The target is a Rho termination factor N-terminal domain-containing protein from the mussel Mytilus galloprovincialis, possibly just one domain of it. Its site is a largely helical surface where lysines and acidic residues sit among nonpolar side chains.

Target sequence: MAFDAGKFLKTPDLESFDNLKKEELVLLAKHLKLDFKVSMRKQIIKNLVIDKLVDAEILGEEALELKVENVDAFKLKQLELEHELKIKRTGNEGKVGDGENKRKRR

The starting antibody Fv: VH: QVQLVQSGAEVKKPGASVKVSCETSGYTFTKSAISWVRQAPGHGLEWMGWIIPKLGITNYAQKLQGRVTMTTDTSTSTAYMELRSLRSDDTAVYYCARESKRTGSMEYWGQGTLVTVSS VL: DIQMTQSPSSVSASVGDRVTITCRASQGVSNDLAWFQHKPGKAPKLLIYAASSLQSGVPSRFSGSGSGTDFTLTISSLQPEDFATYYCQQLYSEPETFGQGTRLEIK

Predicted structure:
């Protein structure tokens, strides 16, 4: 019964990905070594995984349509602060919104 | 046309290491996992493991865990398999294969690399 | 680990014969089963994937059947180029084990 994250990454399927339960998304995110908390809402974790899998060319850019863009800005800032505290005590202000340069010529 | 070209035959002493290369062409290297399979003389095919390019995620056969490292270089579309602490029973032909992203099946194979481990 | 047991270990046959090779998994592998042909000095060649699907470029005299634990590769009319060793492989779980092989010999 167990979800096999490695096998999924080897033979990915967008429909199967879209249908993953939160528990399976958590296993996948752990396998990808993403910085996240299990307590995050399913869609927030899904957005993080989508970004990683598109960047790694595991999923095509059509997968970006599965992201929910209205992620709670407060919760995103909370995540950034926790991440910065984990890296440094005083936090670097400064998750700069930066260049997205994610396109690949096709 | 998909092509996987492996490095040439090697002769090694017990205790040494070998690194076999697998240069690919004719497809997008990052779209498919690369598997490694070997065949010792007089024996059948033995699965060694696979690597997902770019992510670098690997899965190795348990009997090889700790002695094998699979890597890729996406800039040259080349996969590598390194086997350390060689023993005589590591004498084999080593194959790389590209997996189908849809099915996981090993559709295209390299020509094989003979590694002989002898005193 | 899932063990894959092929039968027979070898078979002697003539051109034109129908040949059947079986593969048994120690646990269910669904249809995640492939068949390969391997000739000396060459790389293995994929014949069948997903238990019964014919790989592109493979002659239609090859067919596969089965699911779960019991699988069969059939060559409906043996040709001279079919003398080789045949392997099954399960892709259901790692390690993605191969059967021990079946050697198909002339006569």
């Amino acid at each position: 019964m167990a979800f096999d994250a490695g096998k999924f990454l080897k033979t990915p399927d967008l429909e199967s990905f879209d249908n993953l339960k939160k528990e399976e998304l958590v296993l996948l995110a752990k396998h990808l070594k993403l910085d996240f908390k299990v307590s995050m809402r399913k869609q927030i974790i899904k957005n993080l995984v989508i970004d990683k899998l598109v960047d790694a060319e595991i999923l095509g850019e059509e997968a970006l349509e599965l992201k929910v863009e209205n992620v709670d800005a407060f919760k995103l800032k909370q995540l950034e602060l926790e991440h910065e505290l984990k890296i440094k005590r005083t936090g670097n202000e400064g998750k700069v919104g930066d260049g997205e340069n994610k396109r690949k010529r096709r | 046309q998909v092509q996987l070209v492996q490095s040439g035959a090697e002769v090694k002493k017990p205790g040494a290491s070998v690194k076999v290369s697998c240069e690919t062409s004719g497809y997008t290297f990052t779209k498919s996992a690369i598997s490694w399979v070997r065949q010792a003389p007089g024996h059948g095919l033995e699965w060694m493991g696979w690597i997902i390019p770019k992510l670098g995620i690997t899965n190795y056969a348990q009997k090889l865990q700790g002695r094998v490292t699979m890597t890729t270089d996406t800039s040259t579309s080349t996969a590598y398999m390194e086997l350390r602490s060689l023993r005589s029973d590591d004498t084999a032909v080593y194959y790389c294969a590209r997996e189908s992203k849809r099915t996981g099946s090993m559709e295209y194979w390299g020509q094989g690399t003979l590694v002989t481990v002898s005193s | 680990d899932i063990q894959m047991t092929q039968s027979p270990s070898s078979v002697s046959a003539s051109v034109g014969d129908r040949v059947t090779i079986t593969c048994r998994a120690s646990q269910g592998v669904s249809n995640d089963l492939a068949w390969f042909q391997h000739k000396p000095g060459k790389a293995p060649k994929l014949l069948i994937y997903a238990a019964s699907s014919l790989q592109s470029g493979v002659p239609s005299r090859f067919s596969g059947s089965g699911s779960g634990t019991d699988f069969t590769l059939t060559i409906s009319s043996l040709q001279p180029e079919d003398f080789a060793t045949y392997y099954c492989q399960q892709l259901y779980s790692e390690p993605e084990t191969f059967g021990q092989g079946t050697r198909l010999e002339i006569k």

Binder residues carry H: or L: for the heavy or light chain, and target residues have no prefix. Numbering is sequential along each chain. All structures and binding effects here are model predictions, and experiments might show something different.

At the start, CDR-H2 lay against Leu9, His31, Leu32, Ala56 and Ile58, with H:Lys54 forming a salt bridge to Glu57. Target Lys10 met H:Ala33, H:Trp50 and H:Ile52 and paired with H:Glu99 and L:Glu96, while Lys7 paired with L:Asp32. This design served as the first lead.

## Variant 1: H:I57Q/L:E96D

H:I57Q/L:E96D was predicted to be deleterious. H:Ile57 in CDR-H2 had rested against His31, and L:Glu96 in CDR-L3 had formed a salt bridge with Lys10. The variant could not be placed reliably, so its new contacts were unknown. A polar glutamine may suit the first spot poorly, or the shorter aspartate may fall short of the lysine.

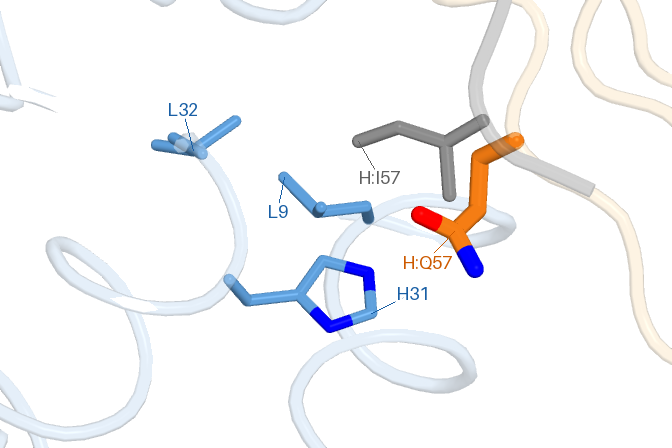
H:I57Q near Leu9, His31 and Leu32, with the old side chain in gray, the new one in orange and target residues in blue. In every panel, a dashed line is a polar contact in that particular model; the text counts only contacts that most of the models share.

## Variant 2: L:D32E

With L:D32E, the modelled interaction got stronger. This CDR-L1 position formed a salt bridge with Lys7 both before and after. Glutamate carries the same charge one methylene farther out, which may have let it meet the lysine with less strain. The variant became the current lead.

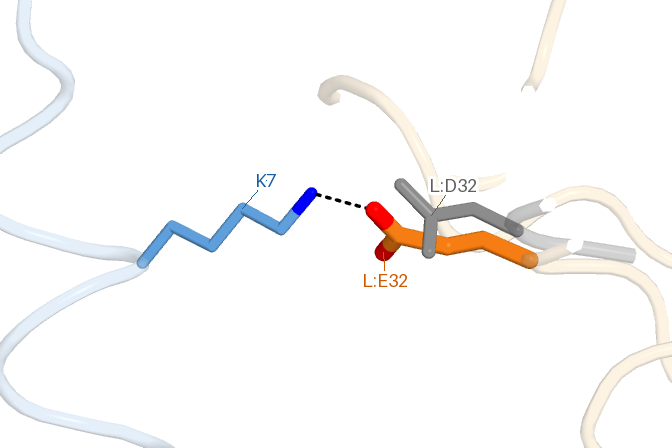
L:D32E beside target Lys7.

## Variant 3: H:S32N/H:K101R

H:S32N/H:K101R was predicted to be beneficial, and both replacements were carried forward. Neither serine nor asparagine at H:32 in CDR-H1 made a lasting target contact. In CDR-H3, H:Lys101 had lain against Pro12 and Ile58 and hydrogen-bonded to the backbone of Glu57 and Ile58. Arginine retained only the Pro12 contact and the Ile58 hydrogen bond. Its flat guanidinium group may fit this loop well, but the contacts did not explain the gain, and neither replacement was tested alone.

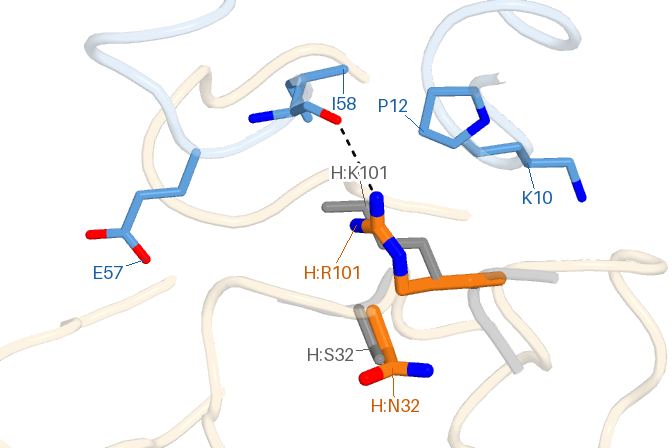
H:K101R and H:S32N with target Lys10, Pro12, Glu57 and Ile58.

## Variant 4: H:I52H/H:S100I

The modelled interaction became much weaker with H:I52H/H:S100I. H:Ile52 had nestled against Leu9 and Lys10, whereas H:Ser100 in CDR-H3 only grazed Lys10 and Thr11. No dependable binding geometry emerged. A polar ring could have disrupted the nonpolar fit at H:52, although the added bulk at H:100 might also have been responsible.

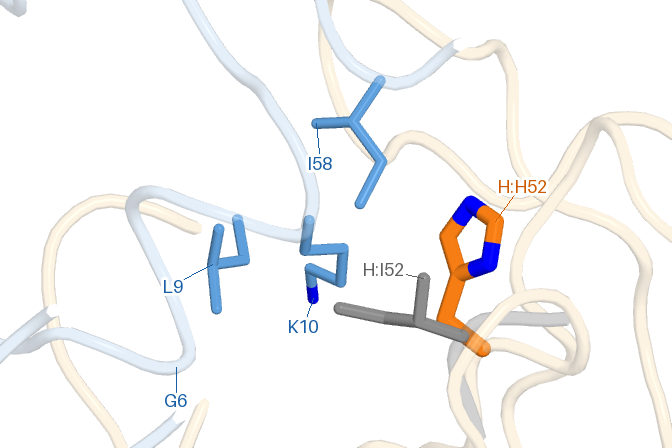
H:I52H among target Gly6, Leu9, Lys10 and Ile58.

## Variant 5: H:T30S

H:T30S strengthened the modelled interaction and gave a new lead. Threonine at this CDR-H1 position had hydrogen-bonded to Glu57. Serine kept that bond and also settled against the glutamate, perhaps because losing the methyl group allowed a closer approach.

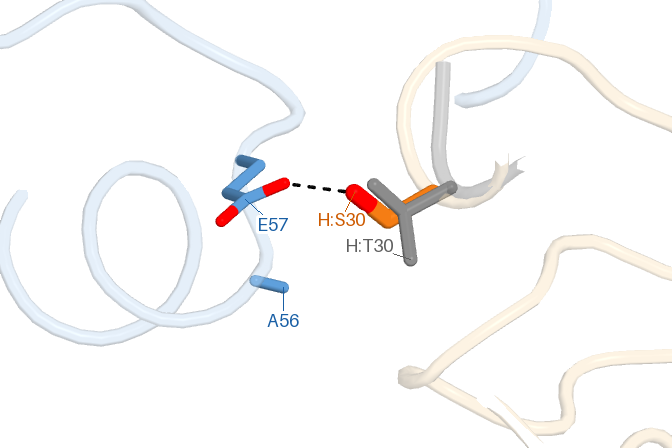
H:T30S next to target Ala56 and Glu57.

## Variant 6: H:S30R/H:S100G

H:S30R/H:S100G was predicted to be strongly deleterious. H:Arg30 traded serine's hydrogen bond and close fit against Glu57 for a salt bridge, while H:Gly100 brushed Thr11 but no longer Lys10. An exposed ion pair often gains little over solvation by water, and glycine may have loosened CDR-H3. Either could have contributed, but an added salt bridge was evidently no guarantee of improvement.

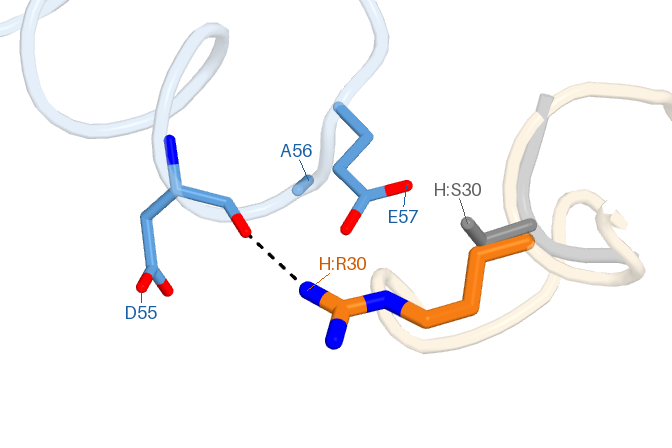
H:S30R with target Asp55, Ala56 and Glu57.

## Variant 7: H:I52R

On its own, H:I52R made the modelled interaction far weaker. Isoleucine had fitted against Leu9 and Lys10, and with arginine the complex had no trustworthy pose. A long, positively charged side chain probably suits neither the nonpolar leucine nor the positive lysine. This also made H:I52H a plausible, though unproven, contributor in variant 4.

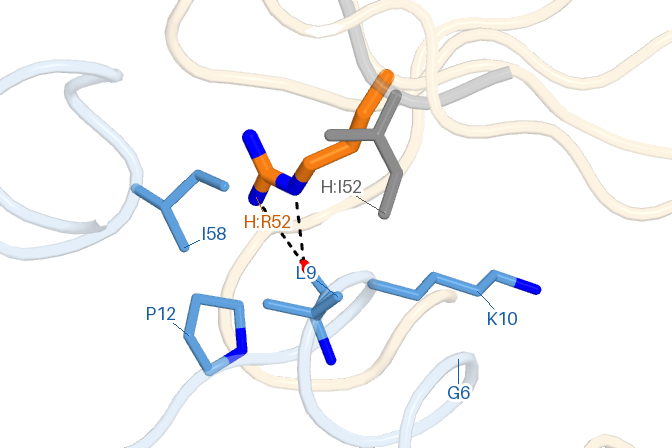
H:I52R with target Gly6, Leu9, Lys10, Pro12 and Ile58.

## Variant 8: H:L55M/H:E99Q

Combining H:L55M/H:E99Q weakened the modelled interaction. Methionine in CDR-H2 touched the same residues as leucine had: Leu32, Lys52, Ala56 and Ile58. In CDR-H3, H:Glu99 had both lain along Lys10 and formed a salt bridge with it, whereas glutamine offered only a hydrogen bond. L:Glu94 picked up a salt bridge to that lysine. Poorer packing at H:99 or methionine's greater flexibility may have been the cost.

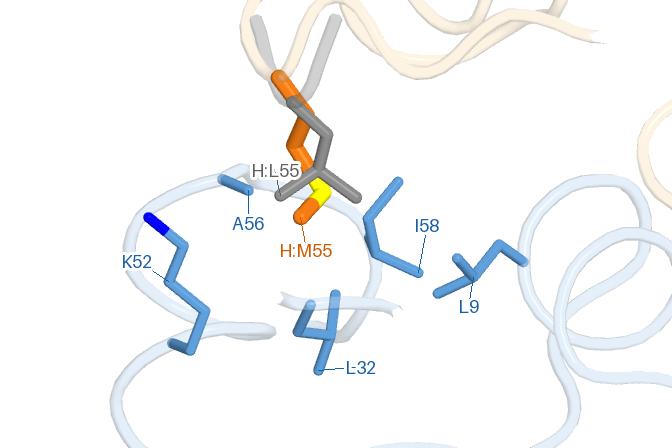
H:L55M surrounded by target Leu9, Leu32, Lys52, Ala56 and Ile58.

## Variant 9: H:T103S

H:T103S was predicted to be neutral, so the current lead stayed. Both side chains at this CDR-H3 position only skimmed Thr11, suggesting that the methyl group did little at the interface.

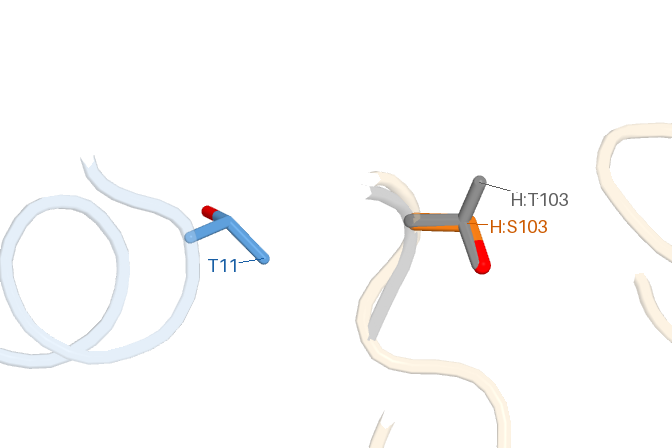
H:T103S near target Thr11.

## Variant 10: H:R102Y/L:E96D

For H:R102Y/L:E96D, the predicted effect was deleterious. Tyrosine, like the arginine before it in CDR-H3, made only glancing contact with Thr11. L:Asp96 lost the glutamate's salt bridge to Lys10 and found no steady partner. L:Glu94 paired with Lys10 and the L:Leu91 backbone bonded to Lys7, apparently without compensating. Insufficient reach at L:96 would fit both this result and variant 1, though L:E96D was never tested alone.

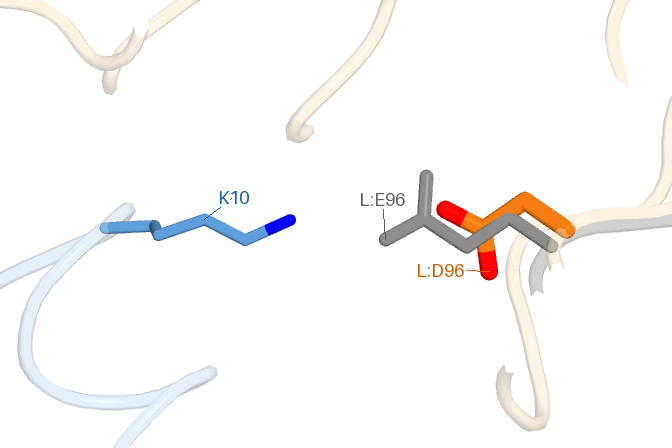
L:E96D and target Lys10.

## Variant 11: H:I52L/H:S100R

The modelled interaction got weaker with H:I52L/H:S100R. Leucine preserved the contacts with Leu9 and Lys10, but nearby H:Leu55 lost touch with target Lys52. H:Arg100 gave up serine's faint contacts with Lys10 and Thr11. Leucine's different branching may have shifted CDR-H2, or arginine may have been poorly accommodated near the lysine.

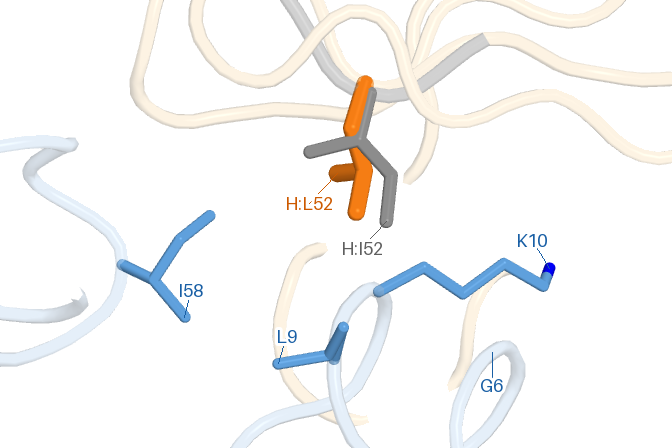
H:I52L with target Gly6, Leu9, Lys10 and Ile58.

## Variant 12: H:E99L/H:R102K

H:E99L/H:R102K was predicted to be beneficial, and the pair joined the current lead. H:Leu99 still lay along Lys10, without glutamate's salt bridge, and H:Lys102 stayed as marginal to Thr11 as arginine had been. H:Ile52 gained contact with Ile58, and H:Leu55 with Leu9. Meanwhile, H:Ser30 lost its hydrogen bond to Glu57, and H:Ala33 its contact with Lys10.

Lysine has a long hydrocarbon stem, and leucine may have covered it while L:Glu96 served the charged tip. That would also fit the poorer showing of polar glutamine in variant 8, but both variants included another replacement.

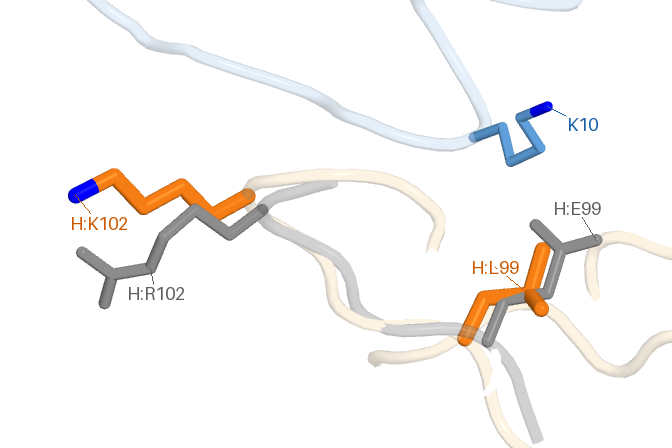
H:E99L and H:R102K with target Lys10.

## Variant 13: H:K31R/H:T103S

H:K31R/H:T103S left the modelled interaction essentially unchanged and was not kept. H:Lys31 in CDR-H1 had grazed Glu57, and arginine grazed Gly60 as well. H:103 remained at the fringe by Thr11, and H:Leu55 lost contact with Ile58. Both replacements were probably too peripheral to matter much.

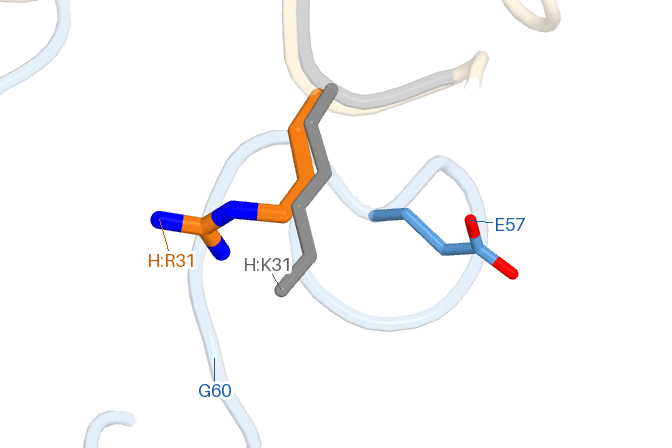
H:K31R near target Glu57 and Gly60.

## Variant 14: H:T103S/L:E94D

With H:T103S/L:E94D, the modelled interaction grew stronger, and both replacements were carried forward. In the current lead, L:Glu94 of CDR-L3 had paired with Lys10 but also sat close to the like-charged Asp4. The shorter aspartate kept the salt bridge without that unfavorable approach. H:Ile57 gained contact with Leu32, H:Leu55 lost Ile58, and H:103 still just brushed Thr11. Since H:T103S had been neutral alone in an earlier lead, reduced repulsion at L:94 was the likelier explanation.

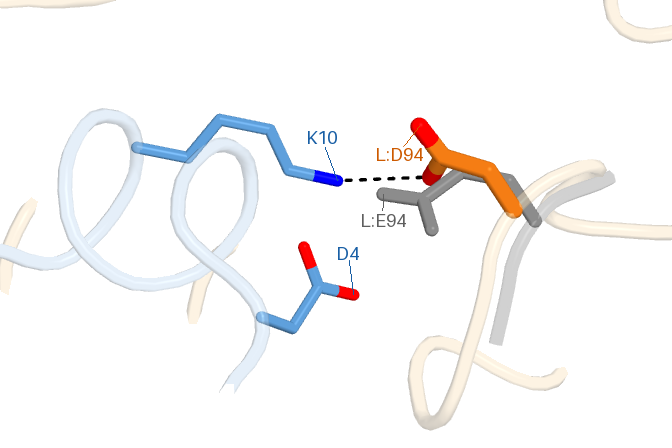
L:E94D with target Asp4 and Lys10.

## Variant 15: H:S30A

The prediction for H:S30A was neutral, and serine stayed. Having already lost its hydrogen bond, H:Ser30 simply rested against Glu57, and alanine did the same. In this background, small size seemed to matter more than the hydroxyl.

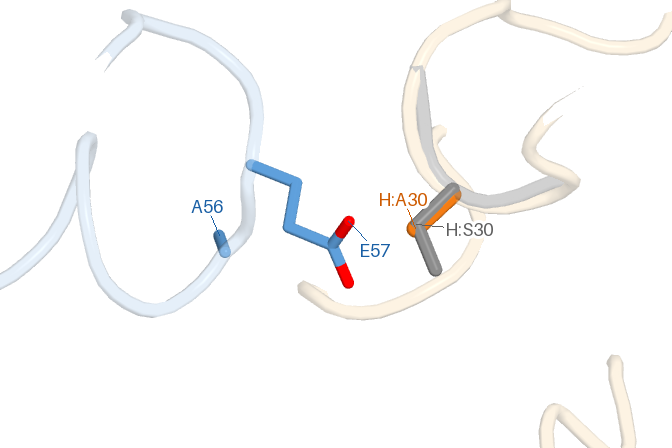
H:S30A beside target Ala56 and Glu57.

## Variant 16: H:S103R

H:S103R made no appreciable difference to the modelled interaction and was not adopted. Arginine, like serine, hardly met Thr11. Tolerance of such different side chains suggested that this position had room to spare and no close partner.

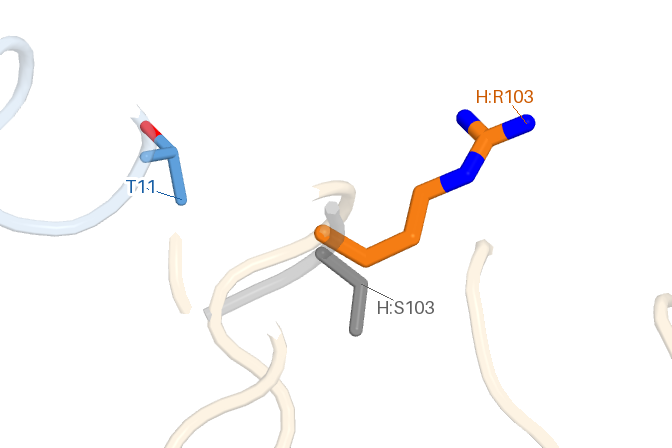
H:S103R near target Thr11.

## Variant 17: H:T28R/L:Y92F

H:T28R/L:Y92F was predicted to be neutral, leaving the current lead in place. H:Thr28 in CDR-H1 had only skimmed Glu57, while arginine lay against it and formed a salt bridge. In CDR-L3, phenylalanine preserved tyrosine's contact with Met1 and its backbone hydrogen bond to Lys7, neither of which appeared to need the hydroxyl. The new salt bridge may have added little, or the two replacements may have offset each other.

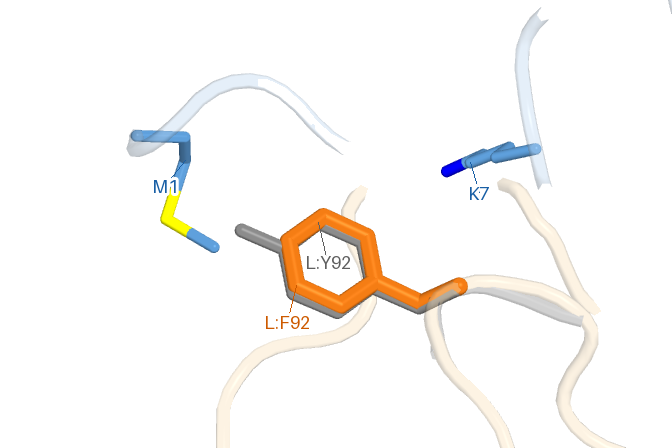
L:Y92F with target Met1 and Lys7.

## The resulting design

The best design was variant 14, which carried H:T30S/H:S32N/H:E99L/H:K101R/H:R102K/H:T103S/L:D32E/L:E94D. Its modelled interaction was far stronger than that of the start, and its interface was predicted with confidence.

Final sequence: VH: QVQLVQSGAEVKKPGASVKVSCETSGYTFSKNAISWVRQAPGHGLEWMGWIIPKLGITNYAQKLQGRVTMTTDTSTSTAYMELRSLRSDDTAVYYCARLSRKSGSMEYWGQGTLVTVSS VL: DIQMTQSPSSVSASVGDRVTITCRASQGVSNELAWFQHKPGKAPKLLIYAASSLQSGVPSRFSGSGSGTDFTLTISSLQPEDFATYYCQQLYSDPETFGQGTRLEIK

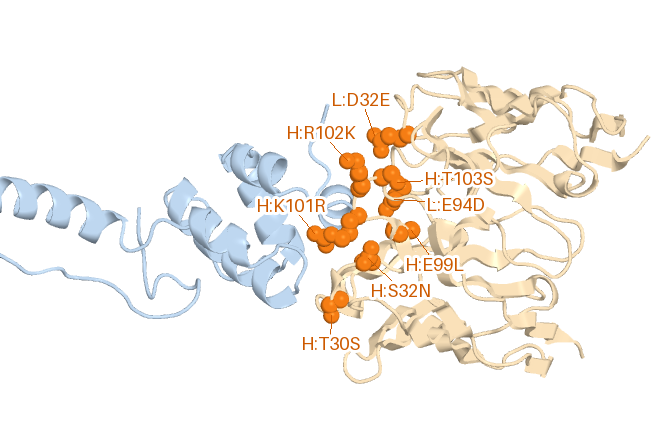
The final complex, with the target in pale blue, the binder in pale orange and side chains that differ from the start as orange spheres.

## What this target wants from a binder

The predictions favor surrounding target Lys10 with nonpolar side chains, namely H:Ala33, H:Trp50, H:Ile52 and H:Leu99, while acids meet its tip. Length appears to matter for these and the other acids: glutamate at L:96 to reach Lys10, aspartate at L:94 to stay clear of Asp4, and glutamate at L:32 for Lys7. An aromatic ring at L:92 covers Met1.

The patch around Leu9, His31, Leu32, Ala56 and Ile58 appears to suit the branched aliphatic residues H:Ile52, H:Leu55 and H:Ile57. The neighboring backbone takes hydrogen bonds from H:Lys54 at Asp55 and H:Arg101 at Ile58. Glu57 pairs with H:Lys54 and seems best matched by a small residue at H:30.

The predictions argue most clearly against arginine at H:52. Other changes there, replacement of H:Ser100 and shortening of L:Glu96 also warrant caution, though that evidence came only from paired replacements. Variants adding salt bridges to Glu57 from CDR-H1 brought no predicted gain, and peripheral H:31 and H:103 seemed to offer little.